# Fitting an antibody to a charged helix of a type III secretion protein

An aspartate sits in the middle of this binding site, on a helix it shares with arginines, a glutamate and a few hydrophobic side chains. The target is a type III secretion protein from Alphaproteobacteria, and the binder is an antibody Fv.

Target: MSRADTESAELLHSLGYIYMRSGQKGRGLVFLLIANRINPRDPGILRTLAAALIENGAGERALGALEQLMEIDADPSAHLLRARAFWILNDKQKAYRCFRDYLELRGAQ

Starting antibody: VH: QVQLVQSGAEVKKPGASVKVSCKASGYPFTSLVIHWVRQAPGQGLEWMGRIVAGNGKTKYAPRLQDRVTMTRDTSTSTVYMELSSLRSEDTAVYYCARMTYSDPDYWGQGTTVTVSS VL: DVVMTQSPLSLPVTLGQPASISCKSSQSLLFGDGISDLNWFQQRPGQSPRRLIYEASNRDSGVPDRFSGSGSGTDFTLKISRVEAEDVGVYYCMQRSLSPSTFGQGTRLEIK

Folding the sequences together gives this model.
């Protein structure tokens, strides 16, 4: 991947994040989808994209992004996002199990 | 997907210690919680404890708490279970397993530990 | 510790016939959400255990639909609607609701 591509993905990630924080969740998601296309295995982009997909009601797509993220990143917070994705999909039992996984990964269970 | 490969069989004398290894691959090591389960010959399964690979936090079965130690080495993607002050009753197959609440389980192939004088 | 008691301990069955295994816990496995974290494992001869059922009634991916689980609280059942030769092995229930996790004694299923 070229340095120009990496810098473009970083810029789009930052813009996507800012738009999400400002409440412009549709526009934020568009920037994050483009950032992800440029740099598809960046854990930061995948995490922000999954959160944006959840906030836009796209729980199934969020689960897809989280599956990729969990293959490359150890941060237990991905399991919280997974729980949120299942919650908006109305699978509350799976959401609870994901939350239990998060607690266990932190050593709380 | 996740693969768990355990060290080979061991023969020990009473009073000695044994350290069984479990090497993980196919998933980020520090995202794993590894459980240890043993099975004496002709007997059922006994949960021994678990270790969180990412932070090293452990929880042990109270019955074994005084003799078991679980550790990990992130540089080799390996967890270890050490059982000290061995007795003949500790003769068993020792399994490591990835058990989560939301996903299918994966088990190592088992390690036979024989304690005999 | 929560004691998990299985019955029967030995279960000879004719091919194609149903089988039923009981598991009882010494304490309720219900949490406030009504979920009992009771699992069923199969151990075929010479193999590592494999989970069949989680949370009392949910089949794991790839588990044949002839396996079913039921029950809640203290009483749980694993059923096999039509036993096949590949089902020979030992079946364990296991609870994860209360620390430490504990297994039943096992039920040996054999073809007679």
């Amino acid at each position: 991947m070229s340095r120009a591509d990496t810098e473009s993905a970083e810029l789009l990630h930052s813009l996507g994040y800012i738009y999400m924080r400002s409440g412009q969740k549709g526009r934020g998601l568009v920037f994050l989808l483009i950032a992800n296309r440029i740099n598809p295995r960046d854990p930061g982009i995948l995490r922000t994209l999954a959160a944006a997909l959840i906030e836009n009601g796209a729980g199934e797509r969020a689960l897809g992004a989280l599956e990729q993220l969990m293959e490359i990143d150890a941060d237990p917070s991905a399991h919280l996002l997974r729980a949120r994705a299942f919650w908006i999909l109305n699978d509350k039992q799976k959401a609870y199990r994901c939350f239990r996984d998060y607690l266990e990964l932190r050593g709380a269970q | 997907q996740v693969q768990l490969v355990q060290s080979g069989a061991e023969v020990k004398k009473p009073g000695a210690s044994v350290k069984v290894s479990c090497k993980a691959s196919g998933y980020p090591f520090t995202s794993l919680v590894i459980h240890w389960v043993r099975q004496a010959p002709g007997q059922g399964l006994e949960w021994m404890g678990r270790i969180v690979a990412g932070n090293g936090k452990t929880k042990y079965a109270p019955r074994l708490q005084d003799r078991v130690t679980m550790t990990r080495d992130t540089s080799t993607s390996t967890v270890y279970m050490e059982l000290s002050s061995l007795r003949s009753e500790d003769t068993a197959v020792y399994y490591c397993a990835r058990m989560t609440y939301s996903d299918p389980d994966y088990w190592g192939q088992g390690t036979t530990v024989t304690v005999s004088s | 510790d929560v004691v998990m008691t299985q019955s029967p301990l030995s279960l000879p069955v004719t091919l194609g016939q149903p089988a039923s295994i009981s598991c009882k816990s010494s304490q309720s496995l219900l949490f406030g959400d009504g979920i009992s974290d009771l699992n069923w494992f199969q151990q075929r001869p010479g193999q590592s255990p494999r989970r069949l059922i989680y949370e009392a009634s949910n089949r794991d991916s790839g588990v044949p639909d002839r396996f079913s689980g039921s029950g809640s609280g203290t009483d749980f059942t694993l059923k096999i609607s039509r036993v096949e030769a590949e089902d020979v092995g030992v079946y364990y229930c296991m609870q994860r609701s209360l620390s430490p996790s504990t297994f039943g004694q096992g039920t040996r299923l054999e073809i007679k």

Every structure and outcome here is a computational prediction about the interface, not a measurement. Numbering is sequential along each chain. Each variant is compared with the parent sequence, meaning the best design so far.

## 1. Heavy L32V

Problem: If I introduce heavy L32V in CDR-H1, does binding go down?

Solution: Yes, predicted binding drops. Leucine and valine both only graze target Leu105. The cost may be indirect, since heavy Asn55 loses its hydrogen bond to the backbone of target Arg106, and heavy Tyr101 leaves target Glu104.

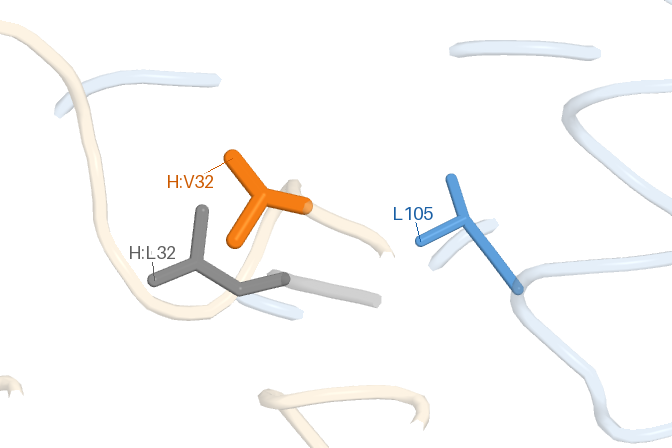
Heavy L32V, with the old side chain gray, the new one orange and target Leu105 blue. Throughout, dashed lines are the polar contacts of just the one model drawn; the description keeps to bonds found in a majority of the models.

## 2. Heavy Y101W

Problem: What happens to binding with heavy Y101W in CDR-H3?

Solution: It is predicted to get much weaker. Tyrosine lies against target Arg97, Arg100, Glu104 and the central aspartate, Asp101. The tryptophan variant cannot be placed reliably, so its contacts offer no explanation.

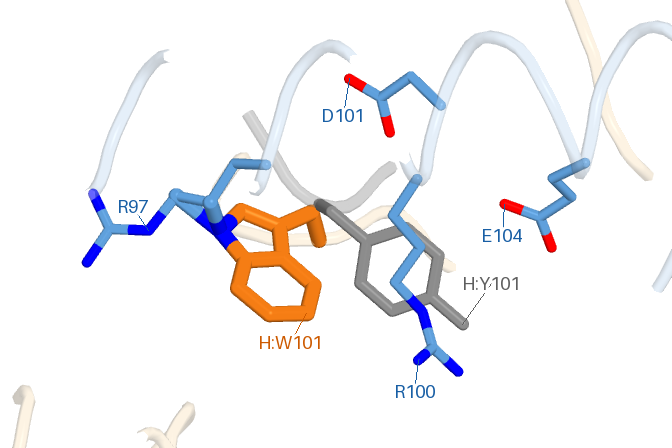
Heavy Y101W with target Arg97, Arg100, Asp101 and Glu104.

## 3. Heavy S31Y + D103N

Problem: Does heavy S31Y + D103N leave binding unchanged?

Solution: No, modelled binding goes down. Heavy Tyr31 reaches further than serine around the target's Asp73 loop, but neutral heavy Asn103 gives up aspartate's salt bridge to target Arg82. That loss may outweigh the added contact, though neither substitution is tested alone.

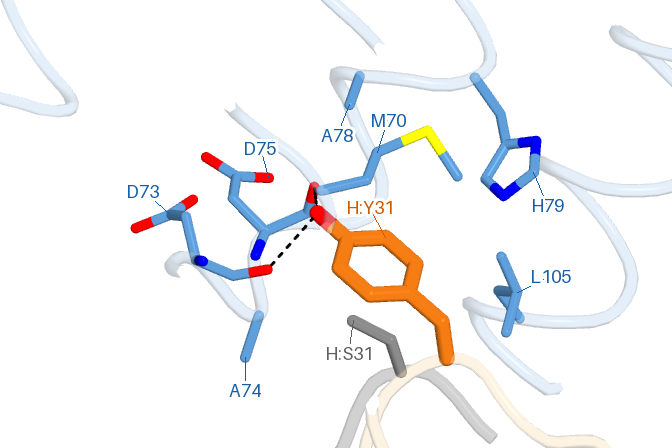
Heavy S31Y with target Met70, Asp73, Ala74, Asp75 and His79.

## 4. Heavy V33L + K57Y

Problem: If I introduce heavy V33L + K57Y, does binding fall?

Solution: Yes, sharply in the prediction. Heavy Leu33 loses valine's hydrophobic contact with target Leu105. In CDR-H2, Tyr57 still meets target Gly107 but lacks lysine's hydrogen bond to the Arg106 backbone. Either loss could matter.

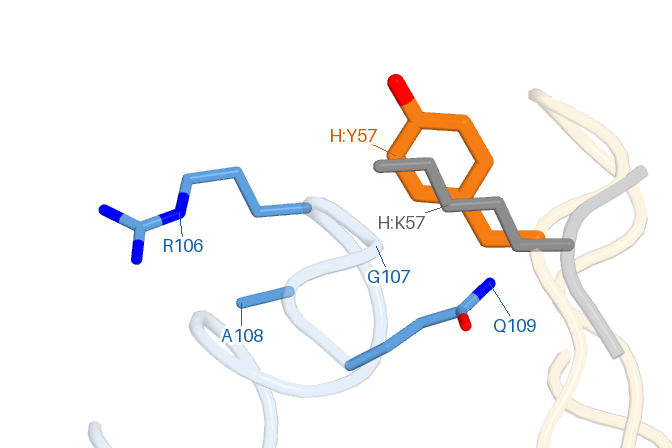
Heavy K57Y with target Arg106 through Gln109.

## 5. Heavy Y101W + light F31Y

Problem: What happens if we go with heavy Y101W + light F31Y?

Solution: Computed binding gets much weaker. Heavy Trp101 keeps most of tyrosine's contacts but misses target Glu104. Light Tyr31 rests more fully against target Tyr96 and Arg100 than phenylalanine does. These modest shifts hardly explain so large a drop.

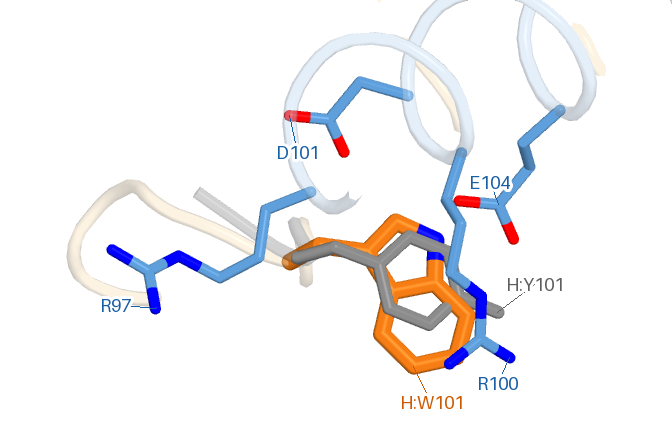
Heavy Y101W beside target Arg97, Arg100, Asp101 and Glu104.

## 6. Heavy R50H

Problem: Does heavy R50H in CDR-H2 leave binding unchanged?

Solution: No, predicted binding falls steeply. Arginine donates a hydrogen bond to the backbone of target Gln109, the last residue. Histidine may be too short to reach, but the variant has no trustworthy structure to confirm that.

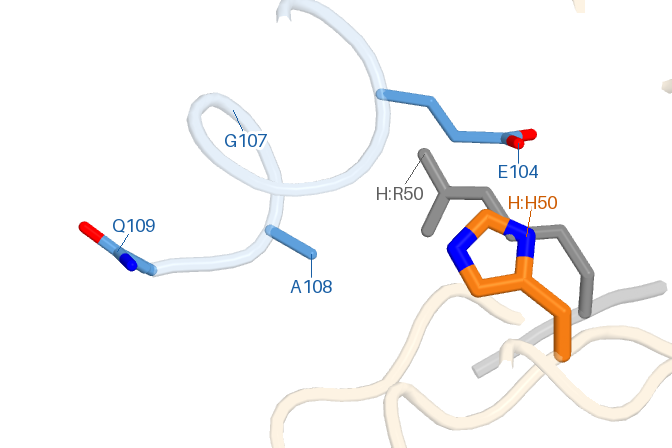
Heavy R50H with target Glu104, Gly107, Ala108 and Gln109.

## 7. Heavy P28L

Problem: So if I introduce heavy P28L in CDR-H1, does binding go down?

Solution: No, it is predicted to go up. Proline touches target Glu71, whereas leucine settles against Ile72, Asp73 and Ala74. The longer hydrophobic side chain probably covers this helix end better. P28L joins the parent sequence.

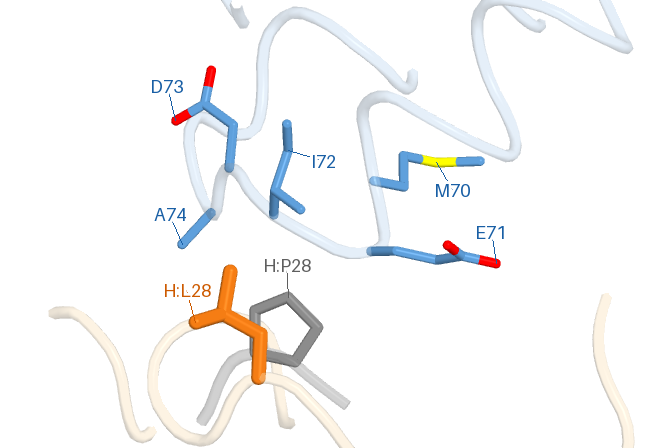
Heavy P28L with target Met70 through Ala74.

## 8. Heavy H35N + S102W

Problem: What happens to binding with heavy H35N + S102W?

Solution: Modelled binding gets far weaker. Heavy Asn35 loses histidine's faint contact with target Glu104. Heavy Trp102 reaches target Cys98 but lacks serine's hydrogen bond to Arg82, which also loses its salt bridge with heavy Asp103. Bulk may disturb this polar network, though H35N could contribute.

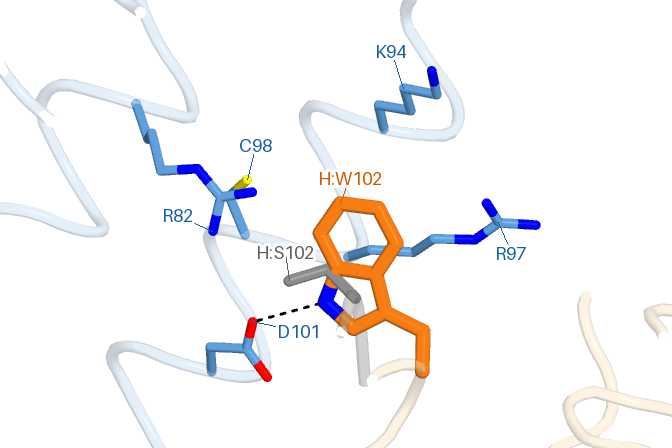
Heavy S102W with target Arg82, Lys94, Arg97, Cys98 and Asp101.

## 9. Heavy Y101W

Problem: With heavy Leu28 in place, does heavy Y101W leave binding unchanged?

Solution: No, computed binding goes down. Tryptophan stays against target Arg100 and Asp101, but tyrosine's contacts with Arg97 and Glu104 disappear, as does its backbone hydrogen bond to Asp101. The larger ring seems to sit less well in this variant.

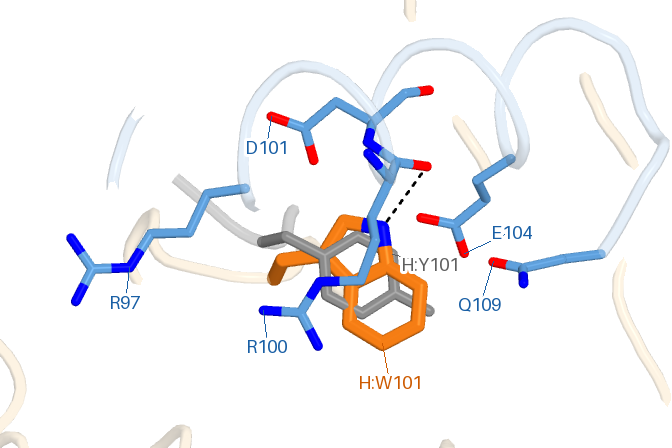
Heavy Y101W with target Arg97, Arg100, Asp101, Glu104 and Gln109.

## 10. Heavy T100Y + light D33H

Problem: If I introduce heavy T100Y + light D33H, does binding drop?

Solution: Yes, it is expected to. Glancing contacts become fuller, heavy Tyr100 with target Asp101 and light His33 with target Tyr96. However, heavy Asn55 and Lys57 lose hydrogen bonds to the target backbone at Leu105 and Arg106, which may cost more than the rings gain.

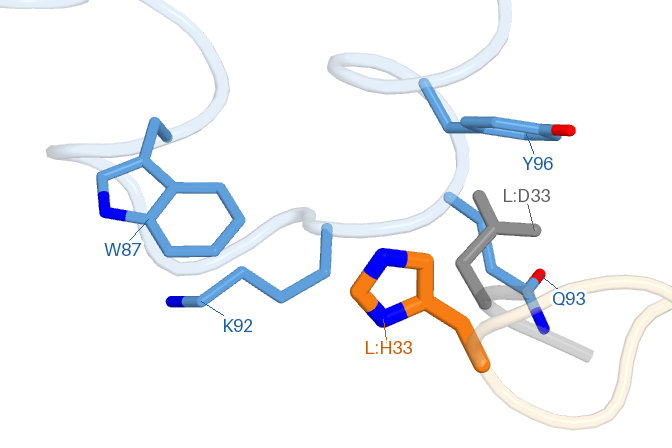
Light D33H with target Trp87, Lys92, Gln93 and Tyr96.

## 11. Light F31Q + E55D

Problem: What happens if we go with light F31Q + E55D?

Solution: Nothing really; predicted binding is roughly unchanged. Light Gln31 trades phenylalanine's packing against target Tyr96 and Arg100 for a hydrogen bond to Arg100. Light Asp55 keeps glutamate's salt bridge to target Arg97 and adds a hydrogen bond to Gln93. Gains and losses may cancel, and the parent sequence stays.

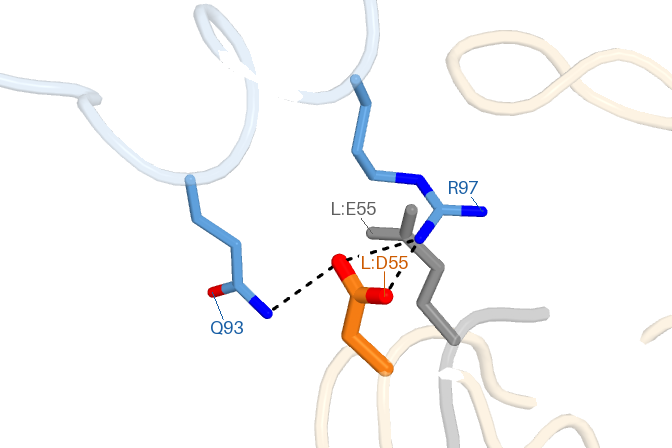
Light E55D with target Gln93 and Arg97.

## 12. Heavy T30K

Problem: Does heavy T30K in CDR-H1 leave binding unchanged?

Solution: No, modelled binding goes up. Threonine and lysine both merely brush target Ala74, so the contacts do not explain it. Longer-range attraction to target Asp73 and Asp75 is one possibility. T30K joins the parent sequence.

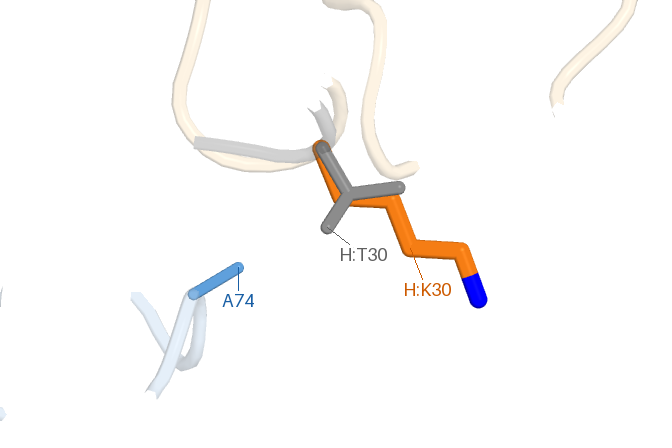
Heavy T30K with target Ala74.

## 13. Heavy Y101W + light L38P

Problem: If I introduce heavy Y101W + light L38P, does binding go down?

Solution: No, predicted binding goes up, and both substitutions join the parent sequence. Heavy Trp101 lies along target Arg97, Arg100 and Asp101, exchanging tyrosine's hydrogen bond to Arg100 for one to Glu104.

Light position 38 has no stable target contact before or after. Nearby, light Phe31 gains target Phe99, and light Ser36 hydrogen-bonds to target Arg100 as light Asp37 loses its salt bridge there. Proline may reshape CDR-L1 to accommodate tryptophan, but it is never tested alone, and heavy Lys30 is now present too.

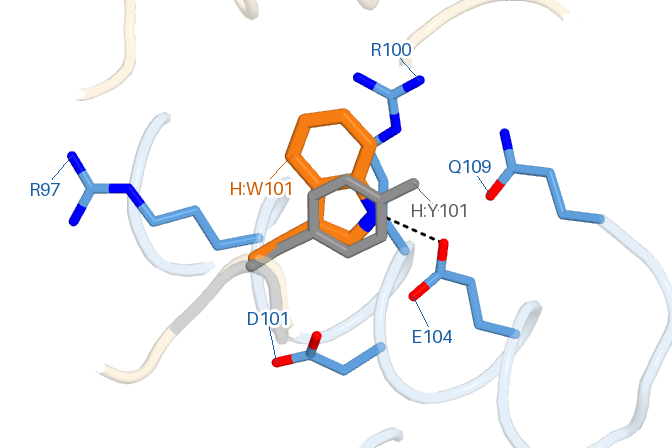
Heavy Y101W beside target Arg97, Arg100, Asp101, Glu104 and Gln109.

## 14. Heavy V33K + light F31W

Problem: What happens to binding with heavy V33K + light F31W?

Solution: It is computed to weaken greatly. Heavy Lys33 keeps valine's contact with target Leu105 and forms salt bridges with Asp101 and Glu104, while light Trp31 loses target Phe99. Burying a charge may cost more than the bridges repay, but either substitution could be responsible.

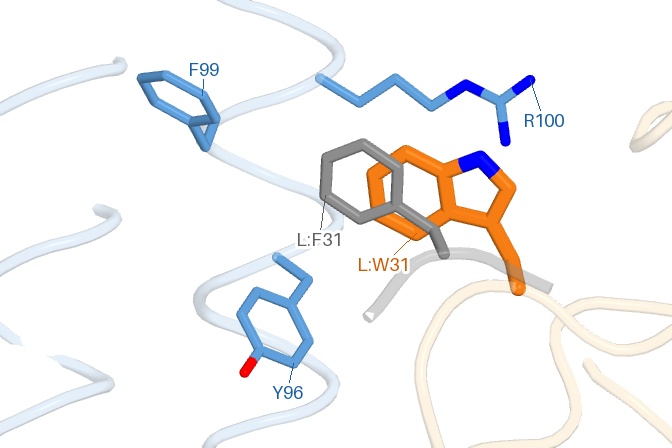
Light F31W with target Tyr96, Phe99 and Arg100.

## 15. Heavy V33W

Problem: Does heavy V33W in CDR-H1 leave binding unchanged?

Solution: No, predicted binding drops a long way. Tryptophan adds target Asp101 to valine's contacts, but heavy Arg50, Lys57 and Lys59 lose contacts with target Gly107 and Gln109. The large ring plausibly pushes the target's tail away from CDR-H2.

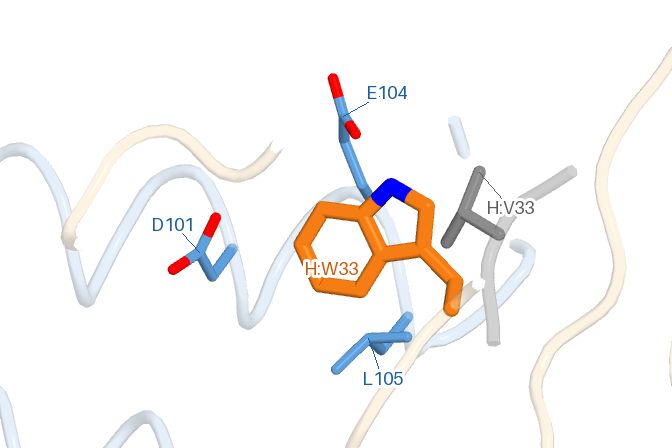
Heavy V33W with target Asp101, Glu104 and Leu105.

## 16. Light F31N

Problem: If I introduce light F31N in CDR-L1, does binding go down?

Solution: Yes, modelled binding drops sharply. Phenylalanine nestles among target Tyr96, Phe99 and Arg100, while asparagine makes no lasting contact. It probably lacks both the ring's surface and the reach that lets glutamine bond to Arg100.

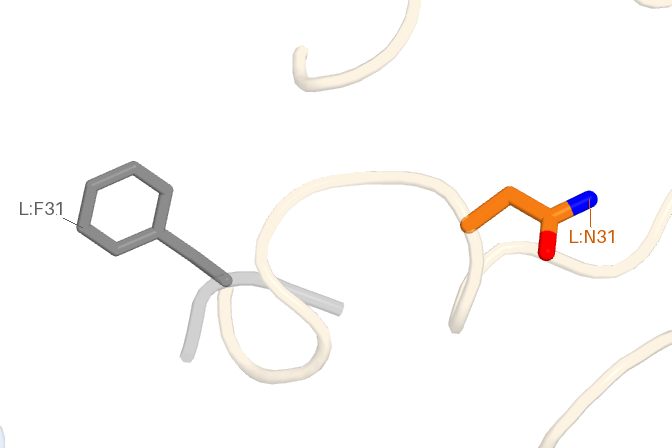
Light F31N, with the old binder laid onto the new pose and no target residue close enough to draw.

## What this target wants

The best design carries heavy P28L + T30K + Y101W + light L38P. It is predicted to bind far better than the start, with a confidently modelled interface.

Final antibody: VH: QVQLVQSGAEVKKPGASVKVSCKASGYLFKSLVIHWVRQAPGQGLEWMGRIVAGNGKTKYAPRLQDRVTMTRDTSTSTVYMELSSLRSEDTAVYYCARMTWSDPDYWGQGTTVTVSS VL: DVVMTQSPLSLPVTLGQPASISCKSSQSLLFGDGISDPNWFQQRPGQSPRRLIYEASNRDSGVPDRFSGSGSGTDFTLKISRVEAEDVGVYYCMQRSLSPSTFGQGTRLEIK

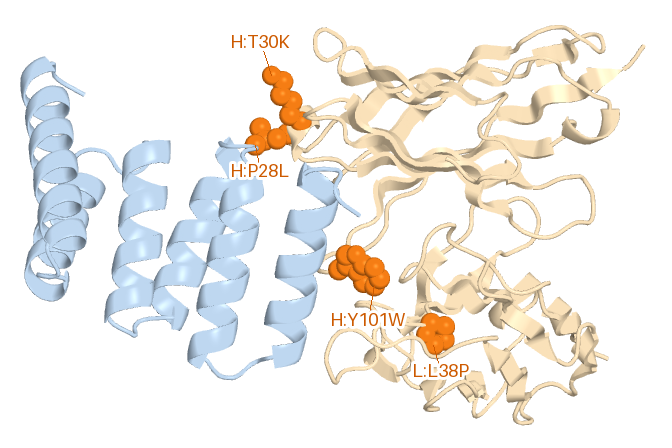
The final complex, with the target pale blue, the binder pale orange and side chains that differ from the start as orange spheres.

At the center, the predictions favor an aromatic ring at heavy 101 across target Arg97, Arg100 and Asp101, beside small, polar heavy Ser102. Tryptophan comes out ahead only in the design that also has light Pro38 and heavy Lys30. On the light chain, they favor Phe31 against target Tyr96 and Phe99, and retain an acidic residue at 55 opposite target Arg97.

At the edges, they favor hydrophobic heavy Leu28 and positive heavy Lys30 near the target's Asp73 loop, with heavy Arg50, Asn55 and Lys57 hydrogen-bonding to the backbone of the target's tail. Heavy 33 does best as compact valine, since every variant with something larger there loses contact with that tail in some way.

The predictions argue against shortening heavy Arg50, putting a short polar residue at light 31, or adding bulk at the expense of existing hydrogen bonds and salt bridges.